Side-chain changes in a minibinder against a Flavobacterium DinB family protein

Target, a DinB family protein or possibly one domain of it: MHTLASQLIAEITAFERQFHEGHISGFEVKSGESIWSKKEILGHLIDSARYNLERFTEIQYAENPYTVRQYNQDKQVKANQYQQRESSELLLLWSALNRQIAFIMQCQTTETLALPLLLPDGTTSDLRFLMTDYIHHIQHHLIEIRK

Starting minibinder, 94 residues: GKKIATVKDVIRVQKFAEEGEYGDEFAWDRAVRIIKYVKDILEENLEKVSKEELELLLKYVEANYKYYEDAKEEFPEVLEKLEELRERLEKLLQ

Modelled complex:
Amino acid sequence: MHTLASQLIAEITAFERQFHEGHISGFEVKSGESIWSKKEILGHLIDSARYNLERFTEIQYAENPYTVRQYNQDKQVKANQYQQRESSELLLLWSALNRQIAFIMQCQTTETLALPLLLPDGTTSDLRFLMTDYIHHIQHHLIEIRK
Amino acid sequence: GKKIATVKDVIRVQKFAEEGEYGDEFAWDRAVRIIKYVKDILEENLEKVSKEELELLLKYVEANYKYYEDAKEEFPEVLEKLEELRERLEKLLQ
Repeated sequence: MHTLASQLIAEITAFERQFHEGHISGFEVKSGESIWSKKEILGHLIDSARYNLERFTEIQYAENPYTVRQYNQDKQVKANQYQQRESSELLLLWSALNRQIAFIMQCQTTETLALPLLLPDGTTSDLRFLMTDYIHHIQHHLIEIRK
Repeated sequence: GKKIATVKDVIRVQKFAEEGEYGDEFAWDRAVRIIKYVKDILEENLEKVSKEELELLLKYVEANYKYYEDAKEEFPEVLEKLEELRERLEKLLQ
């Protein structure tokens, strides 16, 4: 519960520091039209933050079980034109969205973490798994950006 | 009754991820579910699983391992469990 929020804050803080210290090589390099740059990977994490902030809030008042909202990752990144945006503005947006998510995580109780949901593949899961998966998704993509 | 995982459950979960336009979202939840489903099948339903189905389970375990293999420091438990299942499936198929 508090561990999830603390983990997310730690990820935000560590990445902000690495970014500001200039430790991310080739952040804006675009290798091909169909290959996400590191900047576009951060954009994808912004998209993920937007959709998951909605999921984590909607489940608290939706009819049980909550059906997870889906989105098309490639189409979202393309439509949002992240490669054209100022990198510092993307970092601020990503950080702000995730700080709100961390606050929502901190507000959860044993009862709300057990709220049931349906994943897009029809599997039943719960809010605890969804929030845990969200953090692991961030960790995985930050590894890609740090390479 | 008790809900026991089948090869059909594993196929549903893994094919959705591989054929969908939604990318790698839920990859960790999926890996955890695949690990549990395959373990349950091997321990509780092995007699109902064909050789072709065992080969498919091995293929899917390997796919999830490959997804995490460059992130061993971050996901050591997931990788350890996938490796264990890979070894069990390979033994059954030899």

The site on the target combines a helical face running from Phe129 to Ile143, a hairpin from Leu119 to Ser125, and a stretch from Val68 to Gln73 with Arg55 nearby. The binder meets it with its first three helices and adjoining loops. Nothing here has been measured: every structure and outcome is a computational prediction. Each variant is compared with the template, meaning the best design up to that point.

Asp29Ala alters the binder's second helix, where the aspartate hydrogen bonds to the target's Ser125 and, through the backbone, to Asp133. The change is computed to be favorable and enters the template. Alanine keeps the backbone bond and rests against the target's Phe129, although hydrogen bonds from the binder's Glu21 and Asp24 disappear. Removing a negative charge beside Asp133 probably outweighs losing the bond to Ser125.

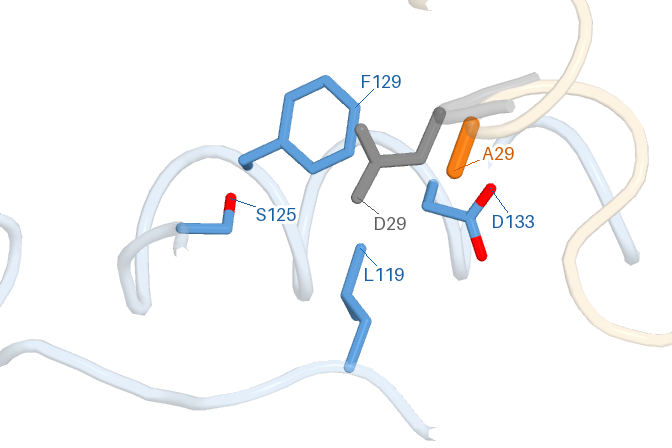
Asp29Ala, with the old side chain in gray, the new one in orange, and target residues Leu119, Ser125, Phe129 and Asp133 in blue. Each close-up shows one of several predicted models, with close polar atoms joined by dashes; the text counts only contacts that most of the models share.

Glu25Pro falls in the loop before that helix. The glutamate forms a salt bridge with the target's Arg55, hydrogen bonds to Asn52 and lies against Tyr71. Predicted binding is sharply reduced, and the change is dropped. The variant has no reliable placement on the target, so its contacts cannot be read. Losing the charge pair is a plausible cause, and proline may also restrict the loop.

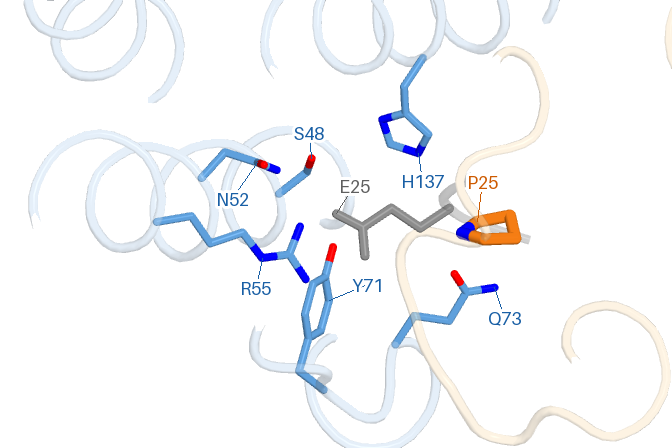
Glu25Pro among target residues including Asn52, Arg55 and Tyr71.

Tyr67His, in the binder's third helix, replaces a ring that leans on the target's His140. This variant comes out ahead in the prediction and becomes the template. Histidine still lies against His140 and adds both side-chain and backbone hydrogen bonding to it. Elsewhere, the binder's Tyr22 bonds backbone to backbone with the target's Gln73, and Ala29 settles against Asp133. A smaller, polar ring may let the binder seat more closely.

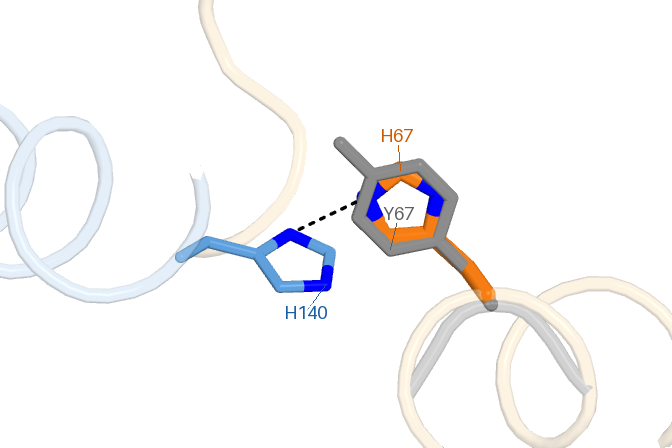
Tyr67His beside the target's His140.

Glu74Tyr sits in the loop after the third helix, where the glutamate touches the target's Ile143. It underperforms in silico, so the glutamate stays. Tyrosine keeps that contact, reaches the target's Gln139 and hydrogen bonds to Arg146. These added contacts do not explain the decline, though an acid may be the better neighbor for that arginine.

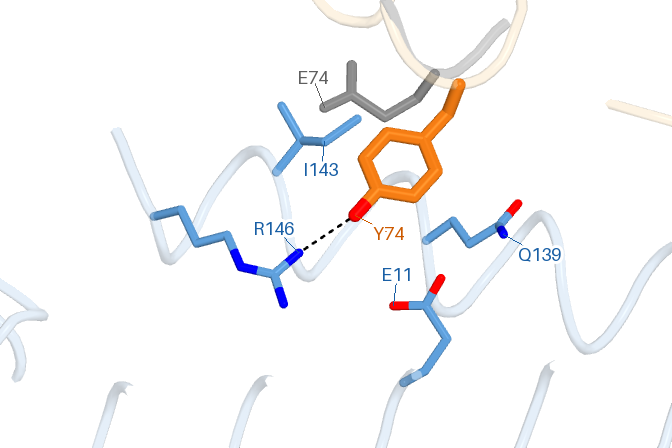
Glu74Tyr with the target's Gln139, Ile143 and Arg146.

Glu25Ile and Phe75Leu are made together. The binder's Glu25 pairs with the target's Arg55 and touches Tyr71, while Phe75, in the loop after the third helix, covers His136, Gln139, His140 and Ile143. The combination is computed to be strongly unfavorable and is discarded. No dependable binding arrangement emerges. Removing the salt bridge and removing the aromatic ring could each be costly, and this variant cannot separate them.

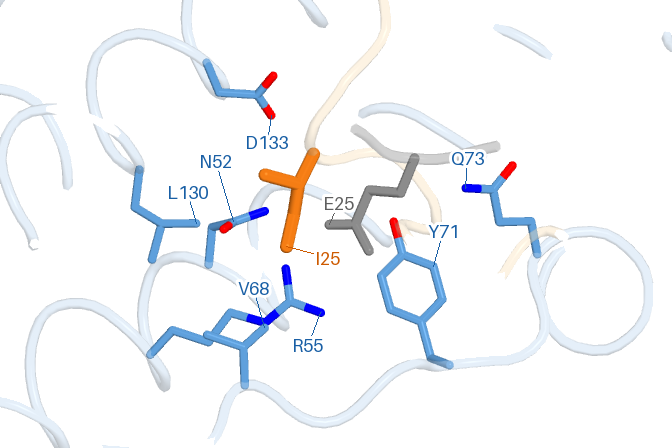
Glu25Ile, with the variant laid onto the earlier design's pose, near the target's Asn52, Arg55 and Tyr71.

Asp40Glu lengthens an acidic side chain in the binder's second helix that has no consistent contact with the target. Predicted binding is essentially unchanged, and the template keeps aspartate. Glutamate also stays clear of the target, and the only loss is the contact between the binder's Ala29 and the target's Asp133. This fits a conservative replacement outside the interface.

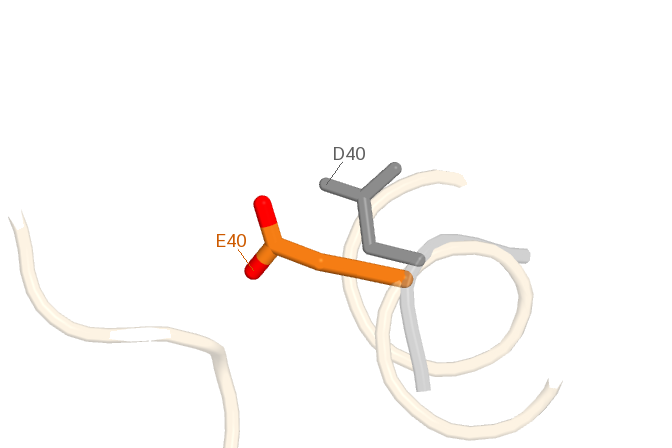
Asp40Glu, with no target residue close enough to be drawn.

Val78Leu, in the binder's fourth helix, also replaces a residue without a lasting target contact. The variant outperforms the template in silico and takes its place. Leucine makes no regular contact either, and His67 loses its side-chain hydrogen bond to the target's His140, so that bond appears dispensable. The contacts do not account for the gain. Leucine suits helices better than valine does and might steady the binder's own fold.

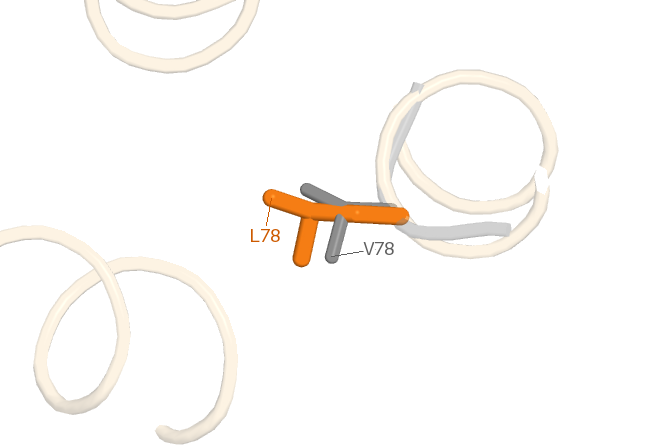
Val78Leu, which has no target residue near enough to show.

Phe75Thr puts a small polar residue in place of the binder ring that now rests on the target's His136 and His140. It comes out far behind in the prediction and is not kept. Threonine only grazes His136. The binder's Tyr68 loses contact with His140, and the backbone bonds from Glu21 and Tyr22 to the target's Asn72 and Gln73 vanish, despite some gains at Trp28 and Asp70. Threonine is probably too small to cover the histidines, with effects that spread across the interface.

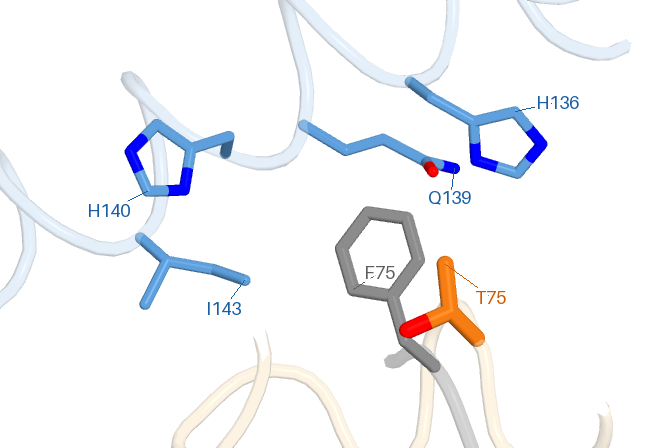
Phe75Thr facing the target's His136, Gln139, His140 and Ile143.

Phe75Trp enlarges the same ring over the target's His136 and His140. Predicted binding is greatly reduced, and phenylalanine remains. Tryptophan touches both histidines and Gln139 and hydrogen bonds to His136, yet the same distant backbone bonds to Asn72 and Gln73 are lost. The larger ring may fit locally only by shifting the binder. Together with the threonine result, this suggests a space suited to the size of phenylalanine.

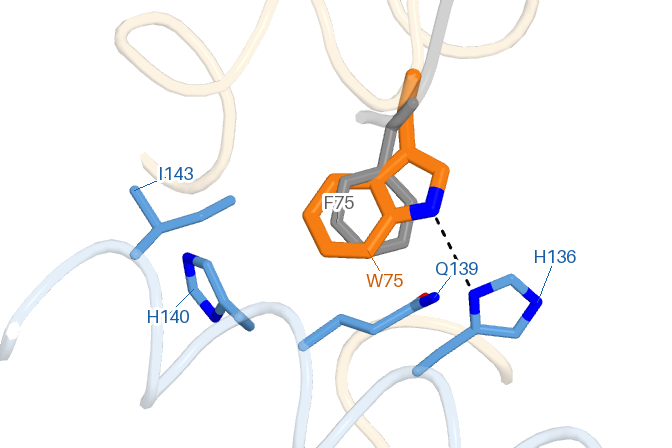
Phe75Trp next to the target's His136, Gln139, His140 and Ile143.

Tyr22Thr lies in the loop after the binder's first helix. The tyrosine spreads across the target's Gln70, Tyr71 and Asn72, and its backbone bonds to that of Gln73. The change is computed to be highly unfavorable and is set aside. Threonine reaches only Gln70, and the backbone bond is gone. The binder's Phe16, Glu21 and Phe26 also lose their contacts with Gln70, Asn72 and Val68, respectively. A short side chain apparently cannot hold this stretch of the target.

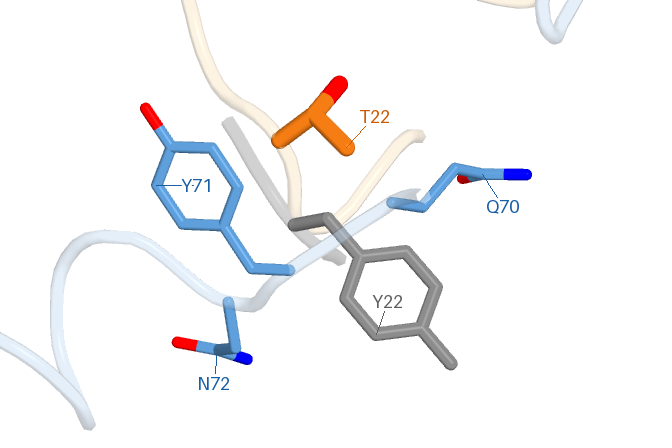
Tyr22Thr against the target's Gln70, Tyr71 and Asn72.

Tyr22Ile offers a branched hydrocarbon to the same target residues, Gln70 through Asn72. It underperforms in silico, though less severely than threonine, and is not adopted. Isoleucine preserves the packing along that stretch but lacks the backbone bond to Gln73. The binder's Phe16 and Val32 lose contact with Gln70 and Phe129, while Glu25 gains a bond to Asn52. Nonpolar bulk seems to replace part of what the flat ring supplies.

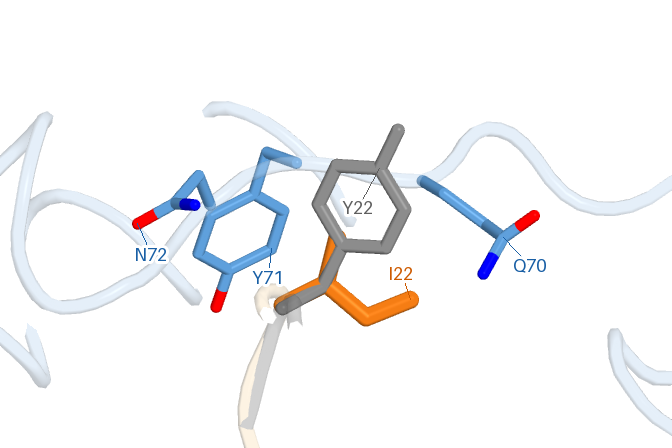
Tyr22Ile alongside the target's Gln70, Tyr71 and Asn72.

Tyr22Gln exchanges the ring lying on the target's Gln70, Tyr71 and Asn72 for a flexible amide. The prediction puts it far behind, and the template stands. Glutamine merely brushes Gln70, Tyr71 and Gln73, and the binder's Phe16, Glu21 and Phe26 lose the same contacts as with threonine. New hydrogen bonds from Glu21 and His67 do not compensate. Length and polarity are likely poor substitutes for a broad packing surface.

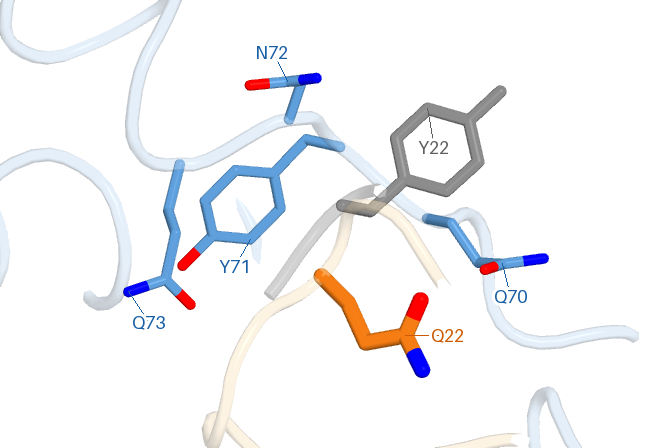
Tyr22Gln with target residues Gln70 through Gln73.

Ala29His and Tyr37Trp are introduced together in the binder's second helix. The alanine touches the target's Phe129 and has a backbone bond to Asp133, while the tyrosine has no persistent target contact. Predicted binding is improved, and both changes join the template. His29 fits among the target's Leu119, Ser125, Phe129 and Asp133, keeps the backbone bond, and hydrogen bonds to Ser125 as the original aspartate did, but without a negative charge. Trp37 reaches the target's Thr123, and the binder's Val13 and Trp28 gain contacts with Asp121 and Asp133. Either change could be responsible, since neither is tested alone.

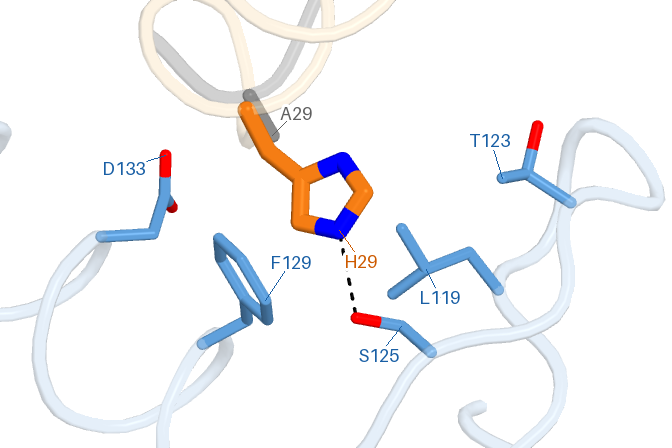
Ala29His among the target's Leu119, Thr123, Ser125, Phe129 and Asp133.

His29Trp places a larger ring where the binder's histidine contacts the target's Leu119, Phe129 and Asp133 and bonds to Ser125. The variant underperforms by a wide margin in silico, so histidine is retained. Tryptophan touches the same residues and keeps the backbone bond but loses the bond to Ser125. Alanine is tolerated without that bond, so crowding is probably an important part of the penalty.

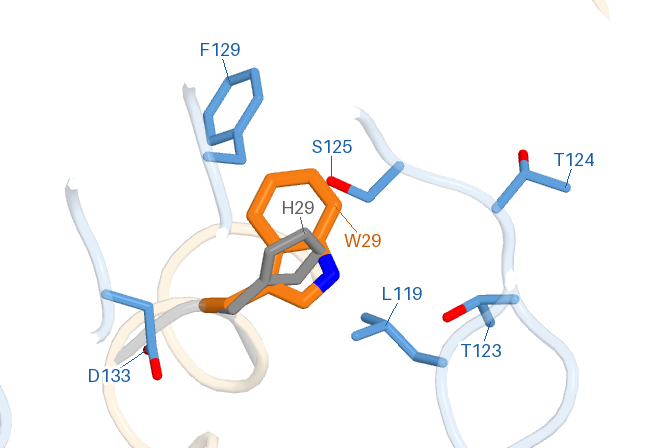
His29Trp surrounded by target residues including Leu119, Ser125, Phe129 and Asp133.

Tyr22Arg brings a positive charge to the binder position that covers the target's Gln70 through Asn72 and bonds to the backbone of Gln73. It is computed to be unfavorable and is left out. Arginine turns to other partners, bonding to the backbone of the target's Ser34, lying against Trp36 and forming a salt bridge with Asp74. The binder's Glu21 also ends up near that aspartate, where the like charges may repel. The new contacts seem to repay only part of what the tyrosine provides.

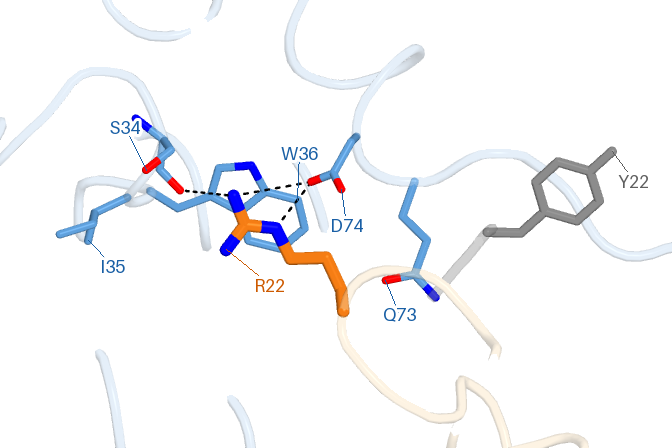
Tyr22Arg, with the old binder laid onto the new pose, near the target's Ser34, Trp36 and Asp74.

The best design overall is the one produced by the Ala29His and Tyr37Trp pair. Relative to the start, it carries Asp29His, Tyr37Trp, Tyr67His and Val78Leu. It comes out far ahead of the starting binder in the prediction, with a confidently modelled interface.

Final sequence: GKKIATVKDVIRVQKFAEEGEYGDEFAWHRAVRIIKWVKDILEENLEKVSKEELELLLKYVEANYKHYEDAKEEFPELLEKLEELRERLEKLLQ

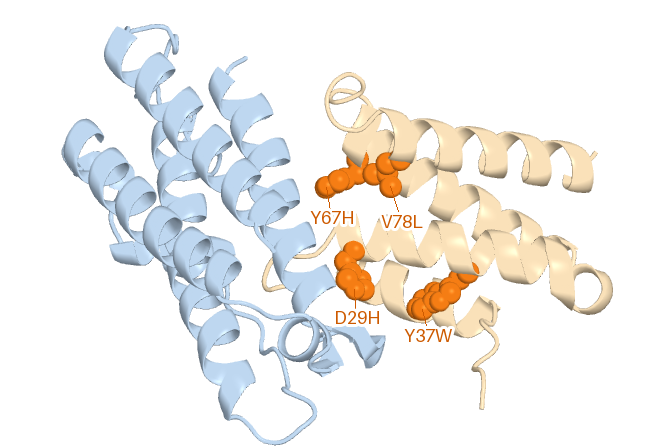
The whole final complex, with the target in pale blue, the binder in pale orange, and side chains that differ from the start as orange spheres.

For this target, the predictions favor aromatic rings of the proper size at both ends of the interface: binder Tyr22 along the target's Gln70 to Asn72, and binder Phe75 over His136 and His140. They favor keeping Glu25 opposite the target's Arg55, although that evidence comes only from a proline and a double change. Between these anchors, the binder's Phe16, Phe26 and Trp28 pack against the hairpin and the helix around Asp133, but their replacement is untested.

Binder position 29 is predicted to prefer a small or medium side chain without negative charge, with histidine, accompanied by Trp37, in the best design. Histidine at 67, facing the target's His140, and leucine at 78, away from the interface, are also favored. The predictions argue against aspartate at 29, tryptophan at 29 or 75, threonine at 75, tyrosine at 74, and nonaromatic residues at 22. Extra local contacts are no guarantee of a computed gain, particularly when the backbone bonds to the target's Asn72 and Gln73 are lost along the way.